The target was a lipocalin-like domain-containing protein from Bacteroidales.

Target sequence: MKKLKGITRTLVCIGVFIAVAACESTDCPINNIVYSTYGFYAATDEGESKIQVLDTLTVTAAGTDSILINRLVRGSEVELPVSYSAATDTLIFHFTDTTSRTRRDTIWIDKENIPHYESPTCPASMFHHVTAVRWTRLLVDSVSIVNPNINYNVSENFKIYFRSGN

Starting minibinder sequence: SEAERRLRRLSRILGEILIYLKEHPDPEALAEIKQLNRAFQLKFGKGIPIDVDFFEEAIAANPVMREVYERLQ

Predicted complex (target, then binder):
């Protein structure tokens, strides 16, 4: 009678599933990085904020020279990864206009990095709380923190206001 | 290259749809274009191959986004 064969296959399958599950429980998600959203605005003469459109935008992370955004055309907002553990992110915004002239502003994001654990055997996903922002003022007039909490909730964290008359 | 020009055109189209929907809000279409734009930006910034047809089909499937796309042609 081959019910032993059926029972043996069931037990072997359960053992394989347990082994695969154990291996998967030690496998961690590769992308534990959350993203922050930057909206682009200009003040109008009437005092209201209007959507600012950038012709071409490249954003790089200082120190590593990593390209975070590569030649985004006609962007009115951008989503940028937040460093896992640095106390300050330093971002270089390269603004290229229709005449191919490139001008640069730097934005510094000071933050607390807050571990969020999905599993005790994996590195934390890192959430962030923005504590301060600083910027250079070649094209950028100001940067507002509208939501300092950077986590899985996708919302506008920063508003960048561009100088009028530039 | 032709592939780079095609990607830049798609980036422009996604950006213009997002601008339109920020100015003329349709909450479902706005949420959708934000998701499409994020998906595009994450791949383009990392040099990951982009399925342009997927994005063009998603635009065509939404009447508001399709109308904006047709105006850009």

All complexes described here were modelled, and every binding outcome was a prediction drawn from them, not a measurement.

## Round 1: L18I

The L18I mutation changed Leu18 in the binder's first helix, which rested against target Glu77. It was predicted to weaken binding, and the starting design remained the baseline. The variant could not be placed reliably on the target, so its contacts were unknown. Isoleucine is as large as leucine but branches closer to the backbone, which suggested that shape mattered here.

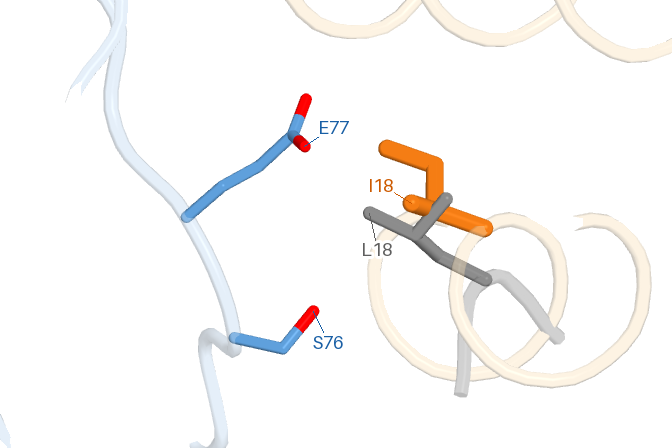
L18I, with the old side chain in gray, the new one in orange, and target Ser76 and Glu77 in blue. These views use one predicted model apiece and draw its polar contacts as dashes; the description keeps to bonds found in a majority of the models.

## Round 2: K34R

Lys34, in the binder's second helix, only grazed target Glu77 before the K34R mutation. The variant was predicted to bind more tightly and became the baseline.

Arg34 formed a salt bridge with target Glu77 and lay against both that residue and Val154. Elsewhere, binder Glu23 met target Ile51, while binder Lys22 lost a hydrogen bond to target Ser76. Arginine's longer reach and broad, flat charged group probably engaged the acidic side chain better than lysine could.

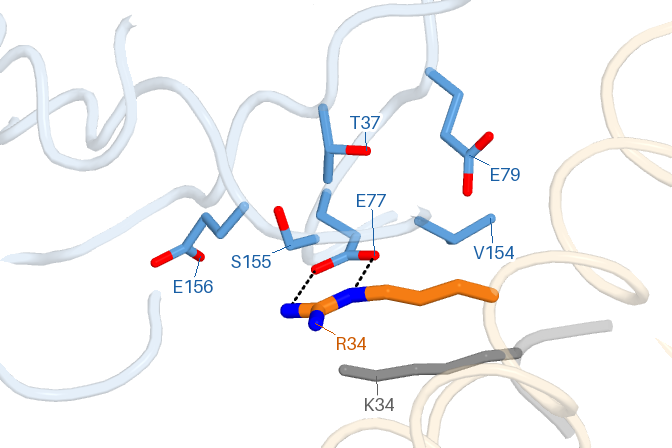
K34R with nearby target residues, including Glu77, Glu79, Val154 and Glu156.

## Round 3: R38W

R38W replaced Arg38 in the binder's second helix, which touched target Tyr35 and formed a salt bridge with target Glu79. The calculation strongly disfavored the mutation, and it was dropped. No dependable binding arrangement emerged. The mutation removed a charge and added a large, rigid ring system, and a likely difficulty was fitting that bulk against the target's strands.

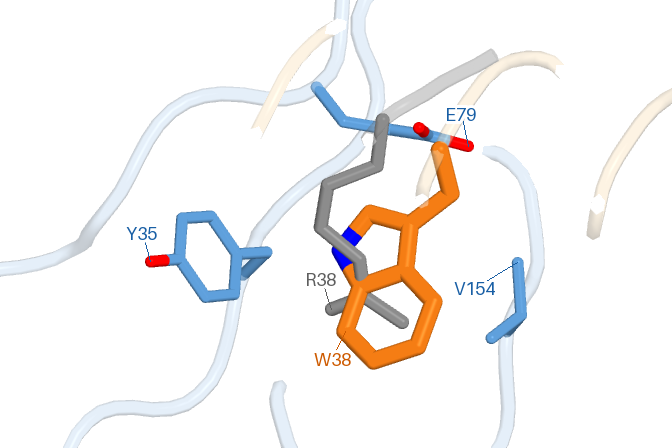
R38W beside target Tyr35, Glu79 and Val154.

## Round 4: S11V

In the baseline, Ser11 of the binder's first helix made only faint contact with target Val73. S11V was predicted to be very harmful, so serine stayed. The modelled complex was too uncertain to interpret, and the faint original contact did not explain so large an effect. A small polar side chain may have suited this spot beside a target strand better than a branched, nonpolar one.

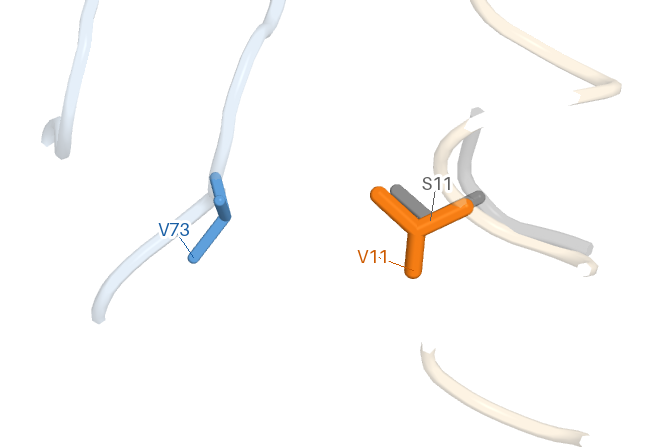
S11V next to target Val73.

## Round 5: K22V

K22V altered Lys22 in the binder's first helix. On the target, this lysine formed salt bridges with Glu77 and Glu156, hydrogen-bonded to Tyr41 and leaned on Ile51. The variant was predicted to bind much more weakly and was not kept. Its position on the target was unresolved, but a short, uncharged valine presumably could neither reach the acidic residues nor pair with them.

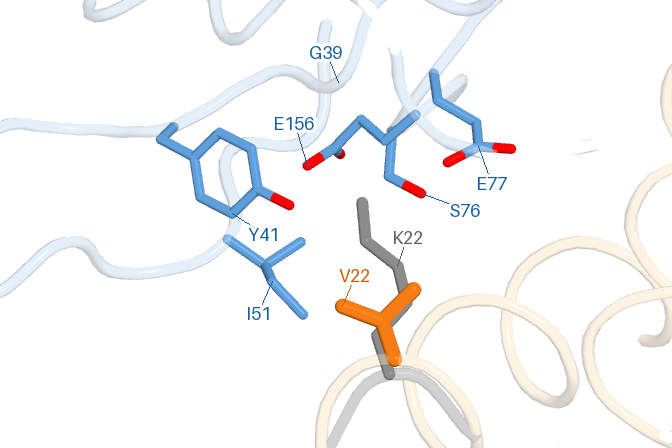
K22V laid onto the baseline's pose, with target residues including Tyr41, Ile51, Glu77 and Glu156.

## Round 6: R38P

R38P returned to binder Arg38, which still lay against target Tyr35 and paired with target Glu79. The mutation was predicted to be helpful and joined K34R in the baseline.

Pro38 kept contact with both target residues, without the salt bridge. Binder Ile19, Lys22 and Arg34 gained contacts with target Arg74, Ser76 and Glu79, respectively, and binder Glu23 lost touch with target Ile51. A charge at position 38 therefore appeared dispensable. Although proline often disrupts helices, its compact ring may have let the surrounding residues settle more closely onto the target.

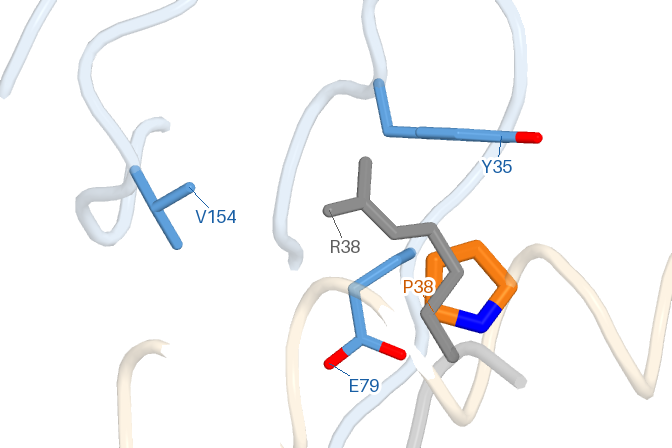
R38P with target Tyr35, Glu79 and Val154.

## Round 7: Q41T

Gln41, in the binder's second helix, sat against target Ile69 and was shortened by Q41T. This was predicted to weaken binding greatly, and the baseline was unchanged. The calculation gave no trustworthy placement for the variant. Threonine may have been too short to reach the target strand, and its branching near the backbone also tends to suit helices less well than glutamine's straight chain.

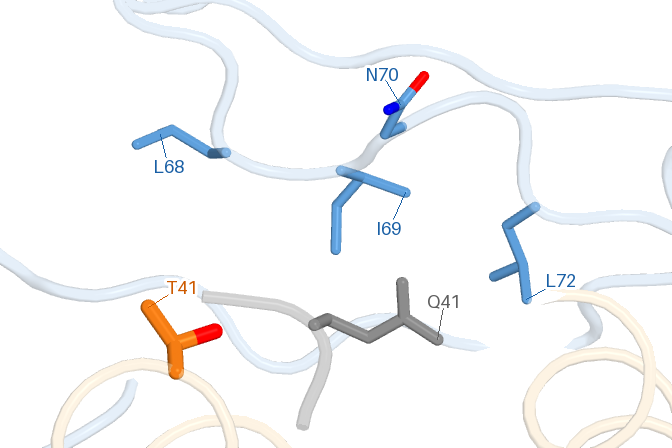
Q41T superimposed on the baseline's pose, with target Leu68, Ile69, Asn70 and Leu72.

## Round 8: G15S

G15S added a side chain at Gly15 in the binder's first helix, where the glycine just brushed target Arg74. The calculation favored the mutation, and it was carried forward with K34R and R38P.

Ser15 formed a hydrogen bond to the backbone of target Val73. Serine was probably small enough to fit where the helix passed close to the strand, while its hydroxyl gave an exposed backbone group a partner.

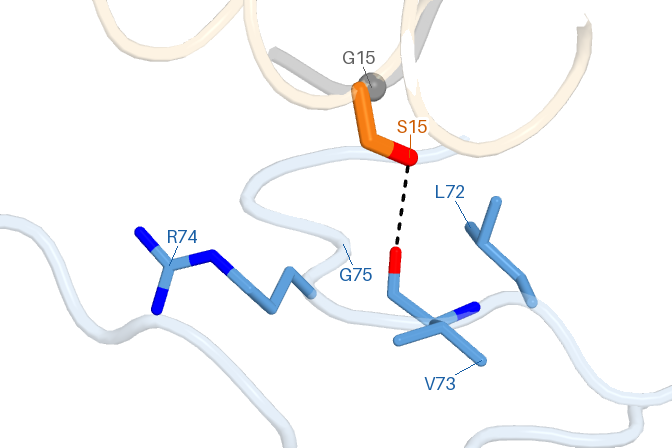
G15S alongside target Leu72, Val73, Arg74 and Gly75.

## Round 9: S15A

S15A changed binder Ser15, with its hydrogen bond to the backbone of target Val73, to alanine. Binding was predicted to be far weaker, and Ser15 was retained. No reliable complex was obtained. Since alanine is essentially serine without the hydroxyl, and is a good helix former, the result suggested that serine's benefit came from the hydrogen bond more than from filling space or stiffening the helix.

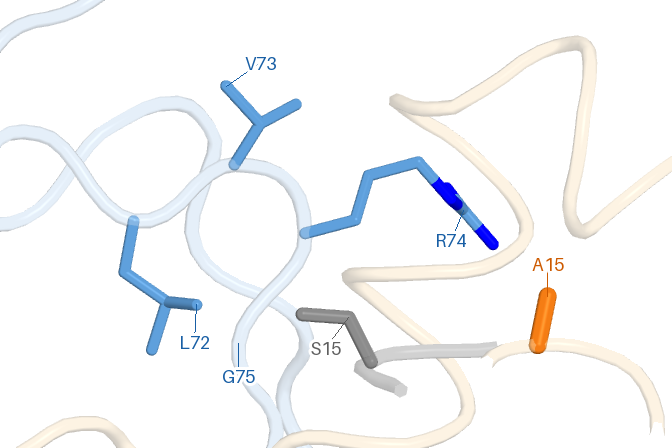
S15A laid onto the baseline's pose, with target Leu72 through Gly75.

## Round 10: K22E

Binder Lys22 now touched target Ile51 and Ser76 and formed a salt bridge with target Glu77. Reversing its charge with K22E was predicted to be highly harmful, so the lysine remained. The variant had no well-defined position on the target. Glutamate would probably have been repelled by target Glu77 and Glu156, and together with K22V, this pointed to a need for a long, positive side chain.

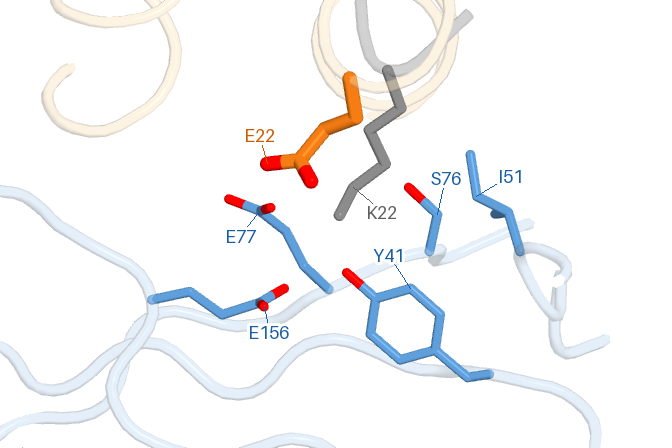
K22E overlaid on the baseline's pose, with target Tyr41, Ile51, Ser76, Glu77 and Glu156.

## Round 11: P38Y

P38Y put tyrosine in place of binder Pro38, which rested on target Tyr35 and Glu79. The variant was strongly disfavored by the calculation and was set aside.

Tyr38 touched the same target residues. Binder Asn37 lost its hydrogen bond to target Glu79, while binder Lys22 gained one to the backbone of target Ser76. These shifts did not clearly account for the size of the effect. Taken with R38W, however, the result suggested that bulky aromatic rings fitted this site poorly.

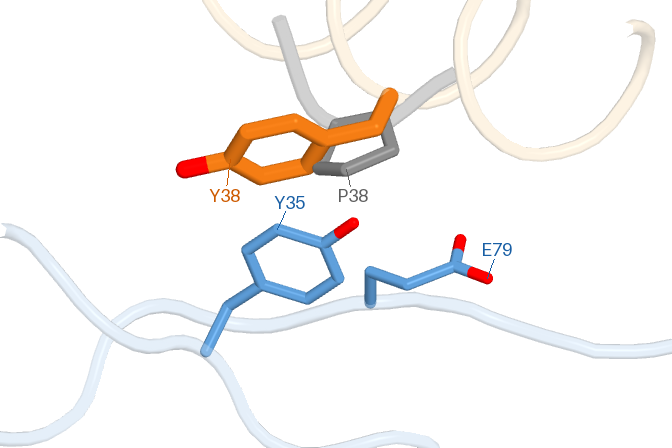
P38Y against target Tyr35 and Glu79.

## Round 12: L42V

Leu42, in the binder's second helix, made glancing contact with target Tyr35, Leu68 and Pro81. L42V was predicted to be harmless but offered no clear gain, and the baseline kept leucine. Val42 packed against target Tyr35 and Pro81, and binder Lys22 gained a hydrogen bond to the backbone of target Ser76. This largely nonpolar patch seemed to accept either aliphatic side chain.

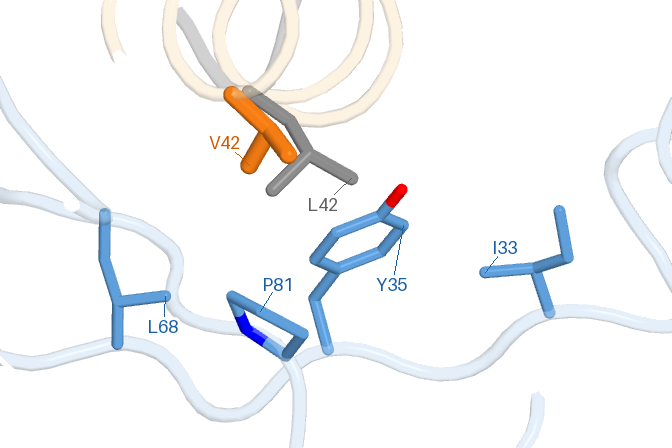
L42V among target Ile33, Tyr35, Leu68 and Pro81.

## Round 13: R8Q

R8Q neutralized Arg8 in the binder's first helix. That arginine hydrogen-bonded to the backbone of target Asn70 and Arg71 and lay against Arg71, bringing like charges close together. Predicted binding was about the same, and the mutation was not adopted.

Gln8 had no lasting contact with the target, and binder Lys22 lost its contact with target Ser76. Relief from charge repulsion may have offset the missing hydrogen bonds.

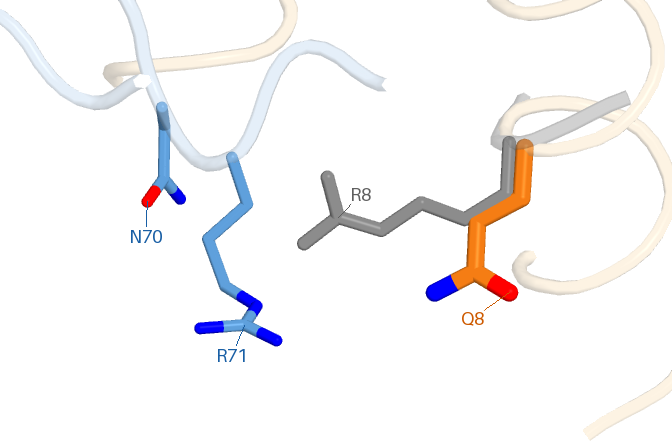
R8Q near target Asn70 and Arg71.

## Round 14: K46Y

K46Y replaced Lys46 of the binder's second helix, which lightly touched target Ile67. The mutation was predicted to weaken binding sharply and was discarded. The variant's placement was uncertain, and the lysine's slight contact offered little explanation. The aromatic ring might have crowded the target or disturbed the binder's own packing.

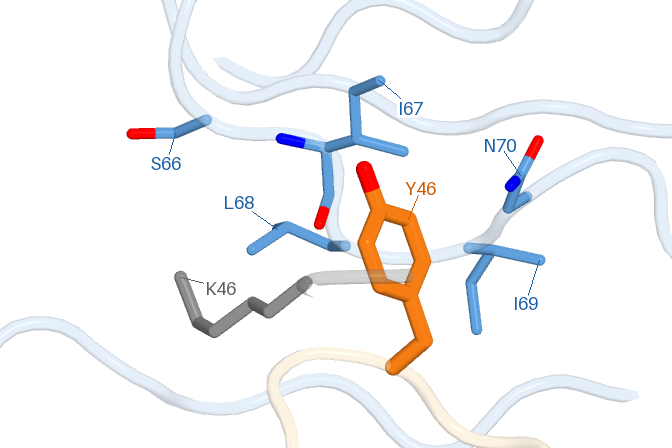
K46Y laid onto the baseline's pose, with target Ser66 through Asn70.

## Round 15: P27T

Pro27, in the binder's second helix, had no persistent contact with the target. P27T was predicted to be neutral, and the baseline stood. Thr27 likewise found no steady partner, although binder Asn37 lost its hydrogen bond to target Glu79. The position probably tolerated the mutation because it lay outside the binding surface.

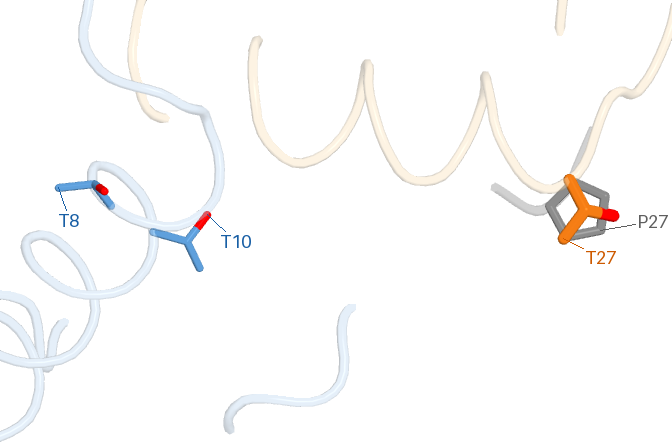
P27T, with target Thr8 and Thr10 drawn.

## Round 16: P27E

P27E introduced a negative charge in place of the same binder proline, which did not consistently touch the target. The calculation neither favored nor disfavored it, and proline was kept. Glu27 also formed no stable contact, while binder Asn37 gained packing against target Glu79. As with threonine, the side chain seemed to have little bearing on the interface.

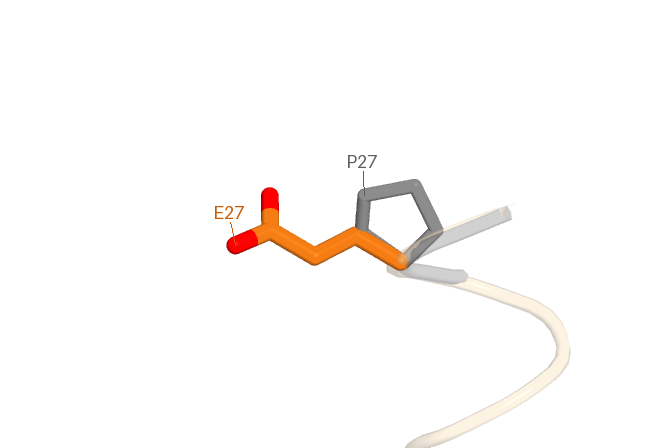
P27E, with the old binder laid onto the new pose and no target residue close enough to draw.

## The final design

The best design overall was the baseline set in round 8, carrying G15S, K34R and R38P. It was predicted to bind much more tightly than the starting design, and its interface was modelled with confidence.

Final sequence: SEAERRLRRLSRILSEILIYLKEHPDPEALAEIRQLNPAFQLKFGKGIPIDVDFFEEAIAANPVMREVYERLQ

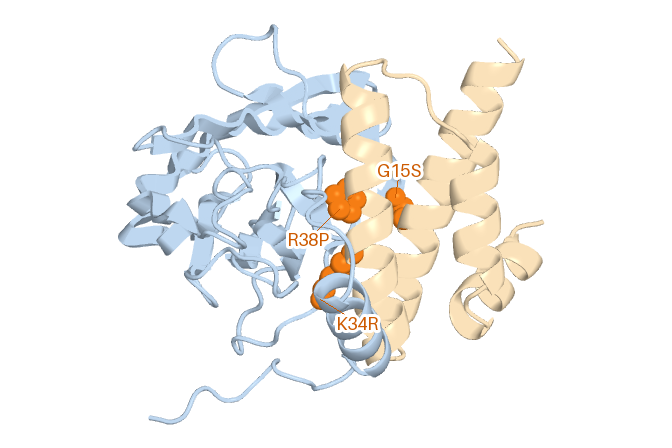
The whole final complex, with the target in pale blue, the binder in pale orange, and the side chains from G15S, K34R and R38P as orange spheres.

## What this target wanted from a binder

The predictions favored long, positive side chains facing target Glu77, with lysine at binder position 22 and arginine at 34. At position 15 they favored serine, whose hydroxyl reached the backbone of target Val73. At position 38, against target Tyr35 and Glu79, compact proline was the best residue tried. They also favored keeping binder Leu18 against target Glu77, binder Gln41 against target Ile69, and binder Ser11 and Lys46 despite their slight contacts.

Binder Arg12, Glu16 and Ile19 gathered around target Arg74, with Glu16 forming a salt bridge and Ile19 also reaching target Val53, while binder Asn37 hydrogen-bonded to target Glu79. These binder positions were never varied, so their preferences remained unknown. The mutations tried at binder positions 8, 27 and 42 made little predicted difference.

The calculation disfavored aromatic rings at binder positions 38 and 46, valine or a negative charge at 22, and loss of the hydroxyl at 15. It also disfavored the side chains branched near the backbone that were tried at positions 11, 18 and 41.